Target, a Diorhovirus thioredoxin (possibly one domain of the protein): MTVALIRTKGCQGCNIMVDILMQVVKAYAGSSGISFLIFDKTDVPNVILQYLGIKDFPTLVITSFERIVFDEEVVNCTLPKCKGDYFTILEGTQRYVDVTAAIEKYR

Starting minibinder, 74 residues: MSILEEIFETAQELMEEDPENKNIIAAIAIHIFFAVKSGNTKALEKIIRKLKKRPMPSEEFEKLIELLKKLVNQ

Co-folded model of the target and the binder:
């Protein structure tokens, strides 16, 4: 599982979200299989931002490698709305409890 | 150019050639990106296994698999 914060410079909501993410990191310090990442917007390939529909920052992207696309049970997603089946995307500044709830959804 | 950059170029070519599957191809590329950035080699190996079980008859698809194998073996 990855929990990736995508931020930009000069963004007060991004700074708040970094502080919240650091609290989440501490809460999950004893857990294995969770990687926490912070990216500046410019370090994320444009195809990722476009596919996920990320236009505003901060944005939190959660993915699980246990639910990788192309599972044998057939995941037929040809529409942009299907991205929620592979990724959890939280736009804007989130509350601590909403971040932890999103992580627990995929554990 | 890095192997990861070649993977994203190859994925973009696949999306242009197969627009009906572009969302699935983009999702694969995004899983590869986060697996690489988190250093999760086991996730990359799982992606390779799943891609091999769903063969697509395309030169770019085979190139994507070969690039992933190179990435895992670095």

The site on the target combines a strand surface (T2, A4, L37, F39, V61, T63), a helix bearing V47, I48, Y51 and L52, the loop residues Y86 and F87, and a partly acidic stretch from F65 to E73. All structures and outcomes here come from comparing computed complexes, and none is measured. Each step makes substitutions in the best binder so far, called the parent sequence.

The first step is N21Y, at a loop residue with no stable target contact. N21Y is predicted to weaken binding and is dropped. The tyrosine reaches target V75, but binder A35, A43 and K46 lose contacts with target F65, which may outweigh the gain.

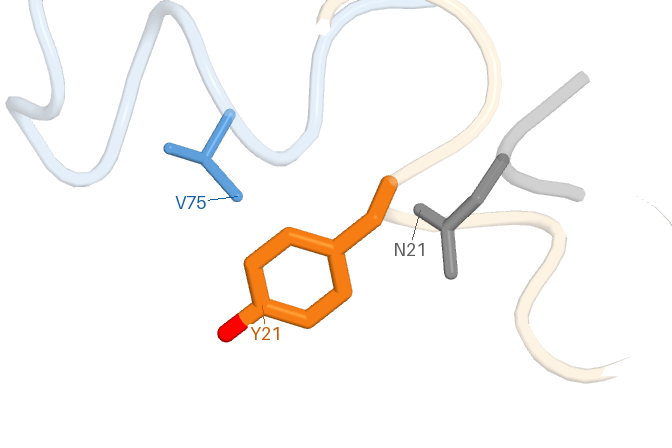
N21Y beside target V75, with the old side chain in gray, the new one in orange and the target in blue. The close-ups each come from a single predicted structure, whose polar contacts are dashed; the text follows the consensus of the predictions, so the two can differ.

Next come H31N and K50F. In helix 2, H31 hydrogen-bonds to target T63 and touches F65, I68, Y86 and F87. In helix 3, K50 meets target I68 and F70 and forms a salt bridge with D71. The pair is computed to be favorable for binding and enters the parent sequence. The binder shifts: N31 keeps the T63 bond and adds one to the target's F65 backbone, while F50 lies against F65, V69 and E72. Both the bond and the added nonpolar burial could contribute.

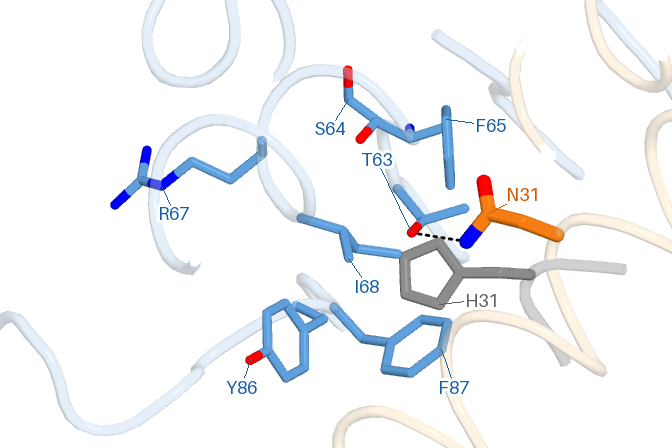
H31N among target T63, F65, I68, Y86 and F87.

A26G removes a helix 2 methyl group that rests on target Y51. The predicted affinity is compromised, so alanine stays. Glycine only grazes Y51, and the lost contact or glycine's weaker helix preference may be the cost in this background.

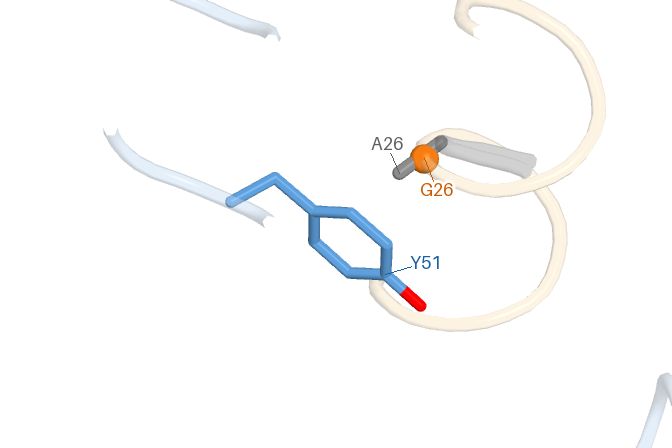
A26G beside target Y51.

A27M and F34W both alter helix 2. A27 faces target I68, Y86 and F87, and F34 covers the strand surface. The variant is predicted to bind much less strongly and is discarded. The binder moves, M27 gains target Y51 and V74 but loses F87, and W34 loses L37 and T63. One or both side chains may be too large for the original fit.

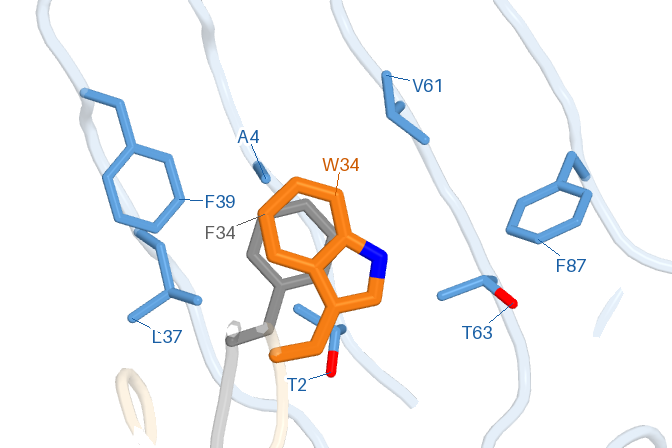
F34W over target T2, A4, L37, F39, V61 and T63.

A27F revisits the same alanine, together with F50E at the ring touching target F65, V69 and E72. Modelling suggests that the pair greatly hinders recognition, and neither is kept. F27 reaches no new partners, E50 touches only target F70, and binder N31 loses its backbone bond. Crowding at 27 and an acid near an acidic stretch are both plausible causes.

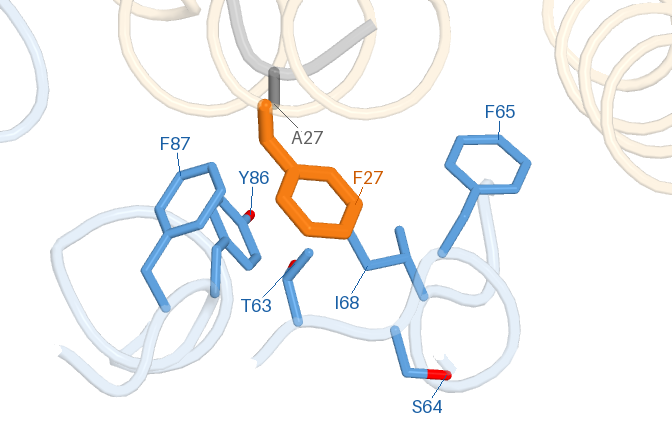
A27F among target F65, I68, Y86 and F87.

The next step combines K22F, A26G, I30V and S38A in helix 2. K22 grazes target Y51 and A26 rests on it, I30 sits among I48, Y51, L52 and F87, and S38 meets L37. Applied to the parent sequence, the set is predicted to favor binding, and all four are carried forward. V30 and A38 keep the same partners, F22 now lies against Y51, and the backbone at binder N23 and A27 hydrogen-bonds to Y51, although N31 loses its bond to target T63. Glycine, unfavorable alone, may here let Y51 settle against the helix beside a new aromatic partner. No substitution can be credited individually.

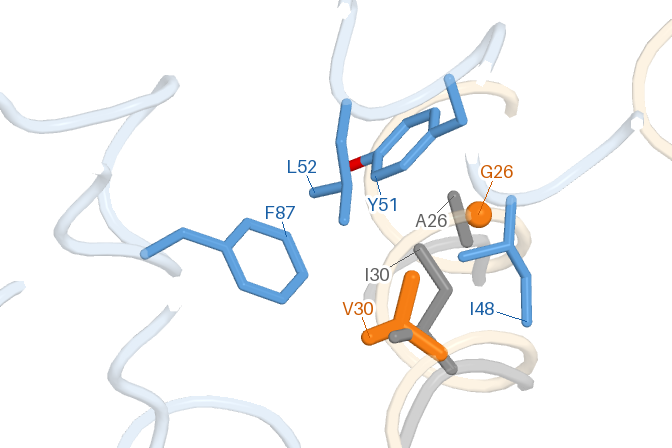
I30V and A26G near target I48, Y51, L52 and F87.

F8Y, A29G, F34Y and A38N follow. F8, in helix 1, covers target P45, V47 and I48, A29 brushes I48, F34 spans the strands, and A38 touches L37. The set is predicted to weaken binding sharply and is dropped. Y8 retains only target P45, Y34 loses F39 and V61, and G29 and N38 make only glancing contact. Added polar groups may suit these nonpolar patches poorly.

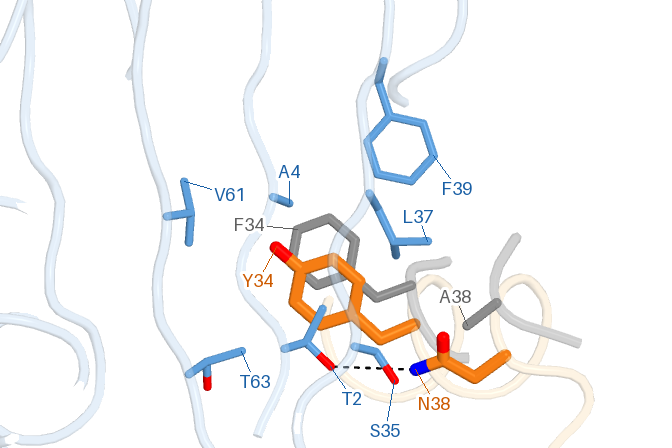
F34Y and A38N near target T2, A4, S35, L37, F39, V61 and T63.

I25F changes a helix 2 residue with no lasting target contact. It is computed to be unfavorable for binding, so isoleucine stays. The ring finds no partner either, and the bond from binder A27 to target Y51 disappears. The contacts do not show why.

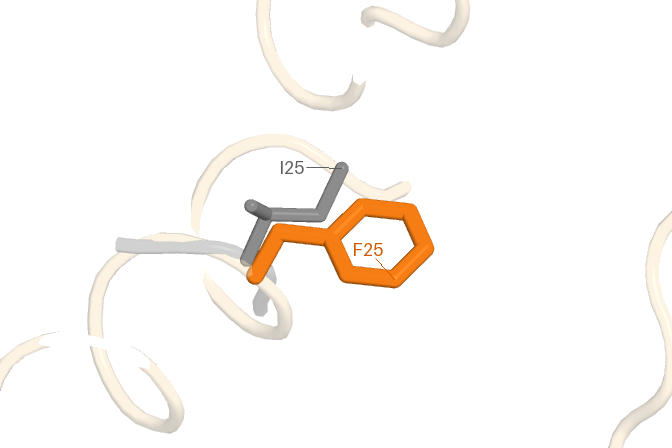
I25F, with no target residue close enough to draw.

G26K replaces the glycine skimming target Y51, and K46E reverses a helix 3 charge that pairs with target E66 beside F65. The predicted affinity is essentially unaltered, and the parent sequence stands. K26 contacts Y51, but binder F22, N23 and A27 lose their hold on it, and E46 sits near the like-charged E66. Gains elsewhere, including a restored bond from binder N31 to target T63, may compensate.

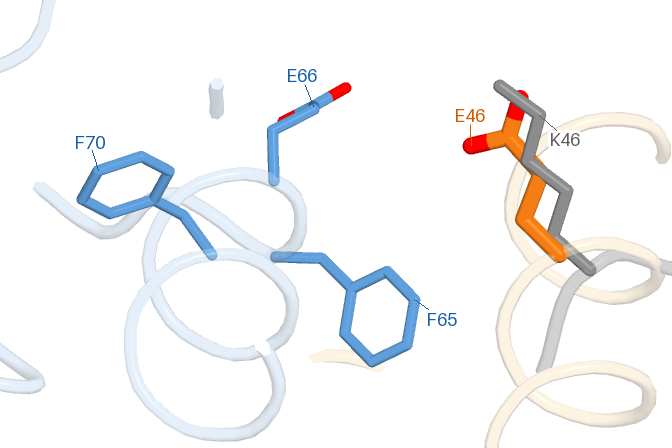
K46E near target F65, E66 and F70.

F8L, G26W, A27V and K37Y are tried together. F8 covers target P45, V47 and I48, G26 skims Y51, A27 bonds to Y51 and touches I68, Y86 and F87, and K37 lies along F39. The variant is expected to bind far less strongly and is set aside. W26 contacts Y51 and Y37 keeps F39, but L8 loses V47, V27 loses I68, and both backbone bonds to Y51 vanish. Bulk at 26 and 27 may spoil the helix's close approach.

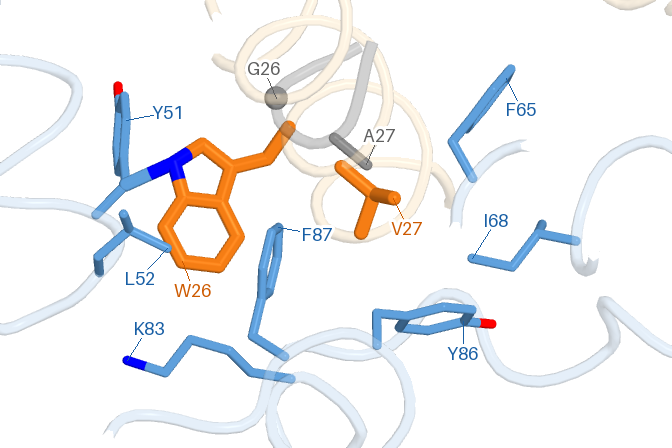
A27V and G26W near target Y51, L52, I68, Y86 and F87.

K46E returns with R54L. K46 touches target F65 and pairs with E66, while R54, in a loop, only brushes E72. Modelling suggests that the pair has little effect on recognition, and it is not adopted. E46 keeps F65 despite the nearby like charge, and L54 makes no stable contact. The salt bridge to E66 therefore seems to contribute little.

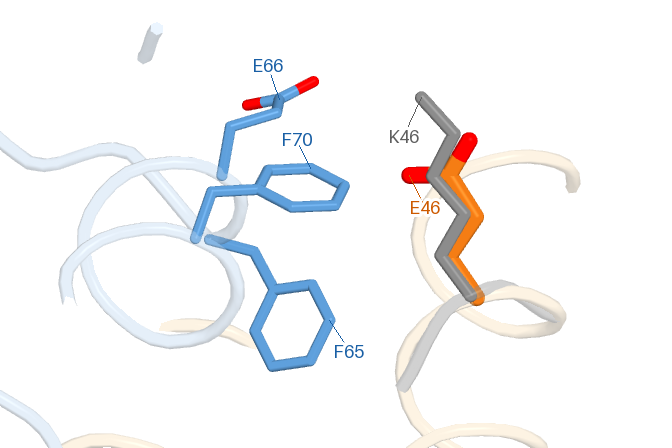
K46E beside target F65 and E66.

The next set is F8M, F22N, G26F and K37D. F8 covers target P45, V47 and I48, F22 and G26 flank Y51, and K37 meets F39. Applied to the parent sequence, it is expected to disfavor binding and is dropped. F26 reaches target I48, Y51, L52 and F87, N22 hydrogen-bonds to Y51, and D37 keeps F39. However, M8 holds only I48 and both backbone bonds to Y51 are lost, which may cost more than the new contacts return.

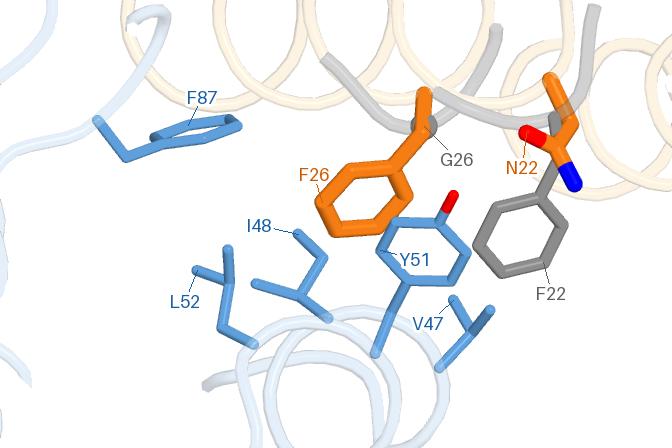
G26F and F22N near target V47, I48, Y51, L52 and F87.

F34Y adds a hydroxyl to the ring on the target's strands, and I47V shortens a helix 3 residue touching target F65. The pair is predicted to weaken binding greatly, and neither is kept. Y34 again loses target V61, and V47 of the binder hardly reaches F65. A poorly accommodated hydroxyl and looser packing could each be responsible.

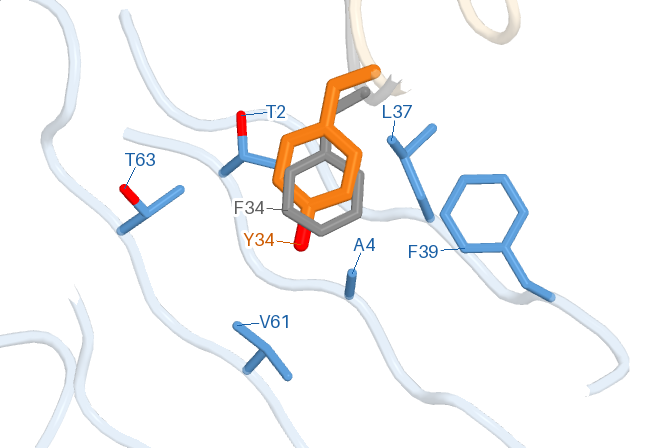
F34Y over target T2, A4, L37, F39, V61 and T63.

I47K alone puts a charge at that same contact with target F65. It is computed to be unfavorable for binding, so isoleucine stays. The lysine hydrogen-bonds to the target backbone at F65 and I68 and touches F70, but the binder shifts, and its M15, N23 and A27 lose contacts with target Y51. The local gain appears to come at the expense of the wider fit.

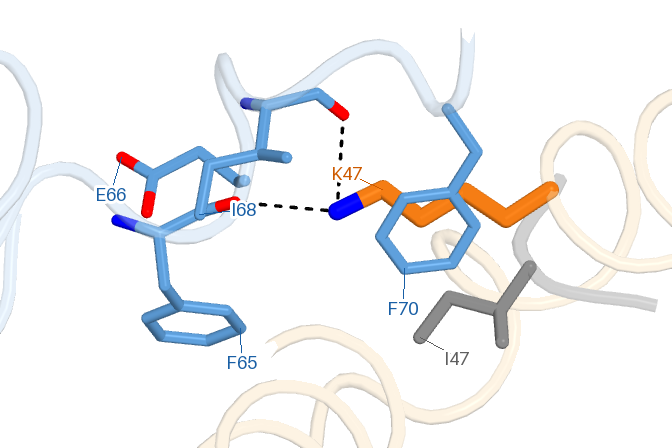
I47K near target F65, E66, I68 and F70, with the old binder laid onto the new pose.

R49L and F50H change neighbors in helix 3. R49 has no stable target contact, and F50 rests on target V69. The predicted affinity is compromised, and the parent sequence stands. L49 stays clear of the target, while H50 touches V69 and F65. The contacts do not explain the decline, though histidine's polarity may matter.

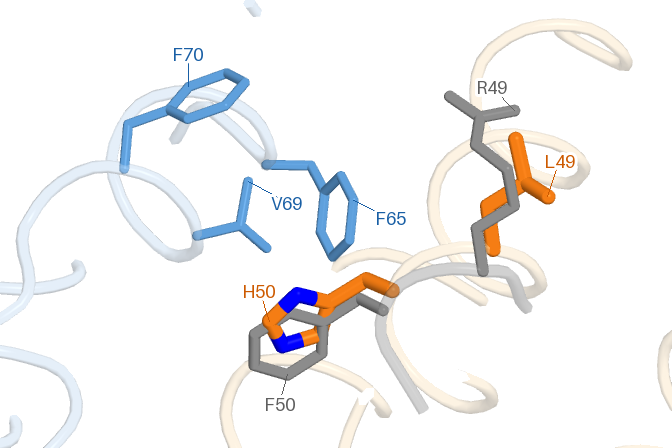
F50H and R49L near target F65, V69 and F70.

A43L enlarges a helix 3 residue that makes no steady contact in the parent sequence. The variant is predicted to bind more strongly and becomes the new parent sequence. Leucine reaches target F65, binder F50 gains target E72 and E73, and binder I24 gains E72. The longer nonpolar side chain likely fills open space beside the F65 ring.

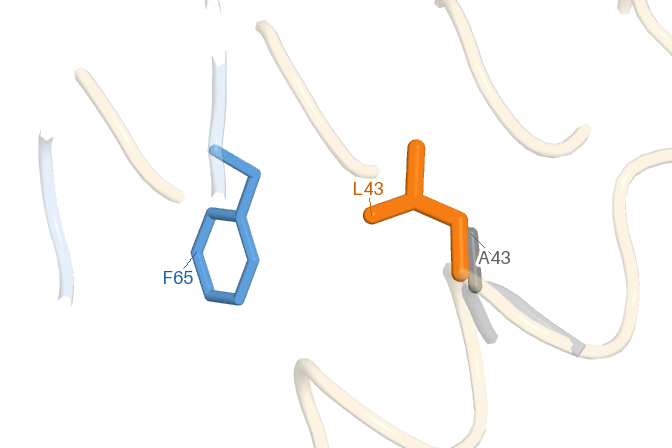
A43L beside target F65.

M15I, E20D, V30F and F33W come next. M15, in helix 1, touches target Y51, and the loop residue E20 grazes K83. V30 sits among target I48, Y51, L52 and F87, and F33 meets F39, V44, P45 and I48. Modelling suggests that the set strongly hinders recognition, and it is discarded. The binder shifts, I15 loses Y51, and D20 has no stable partner. F30 trades F87 for T63 and I68, while W33 keeps its position's contacts. Overfilling at 30 is one possible cause.

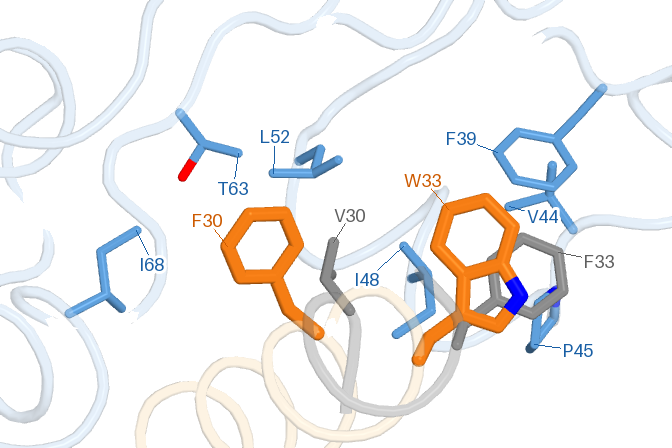
V30F and F33W near target F39, V44, P45, I48, L52, T63 and I68.

R54K changes the loop arginine, which by now forms a salt bridge with target E72. Applied to the parent sequence, it is predicted to be roughly binding-neutral, and arginine stays. Lysine makes the same bridge, so the two appear interchangeable.

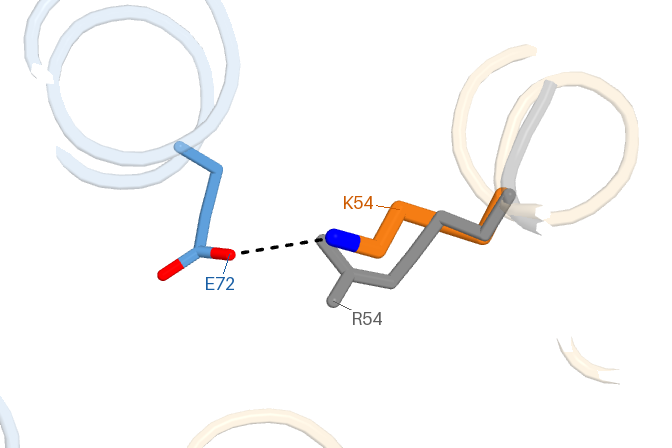
R54K beside target E72.

The best design carries K22F, A26G, I30V, H31N, S38A, A43L and K50F. It is predicted to bind far better than the start, with a confidently modelled interface.

Final sequence: MSILEEIFETAQELMEEDPENFNIIGAIAVNIFFAVKAGNTKLLEKIIRFLKKRPMPSEEFEKLIELLKKLVNQ

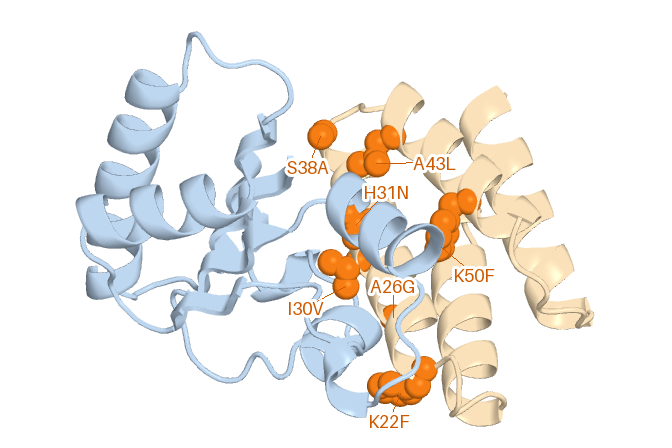
The final complex, with the target in pale blue, the binder in pale orange and the changed side chains as orange spheres.

The predictions favor a mostly nonpolar interface centered on binder helix 2. F34 covers the target's strands, F8 and F33 meet the region around target P45 and I48, and V30 fits among target I48, Y51, L52 and F87. Around target Y51, the favored arrangement is F22 with small residues at 26 and 27 and hydrogen bonds from the binder backbone. N31 lies beside target F65, and helix 3 meets that ring with nonpolar L43, I47 and F50. Binder K46, K53 and R54 pair with target E66, E73 and E72, though the charges at 46 and 54 seem dispensable.

The predictions argue against replacing F8 or F34, enlarging 27 or 30, placing a large ring at 26, or making 47 or 50 polar, although most of these changes were tried only in combination. The clearest isolated gain is leucine at 43, which adds a nonpolar contact while preserving the existing fit.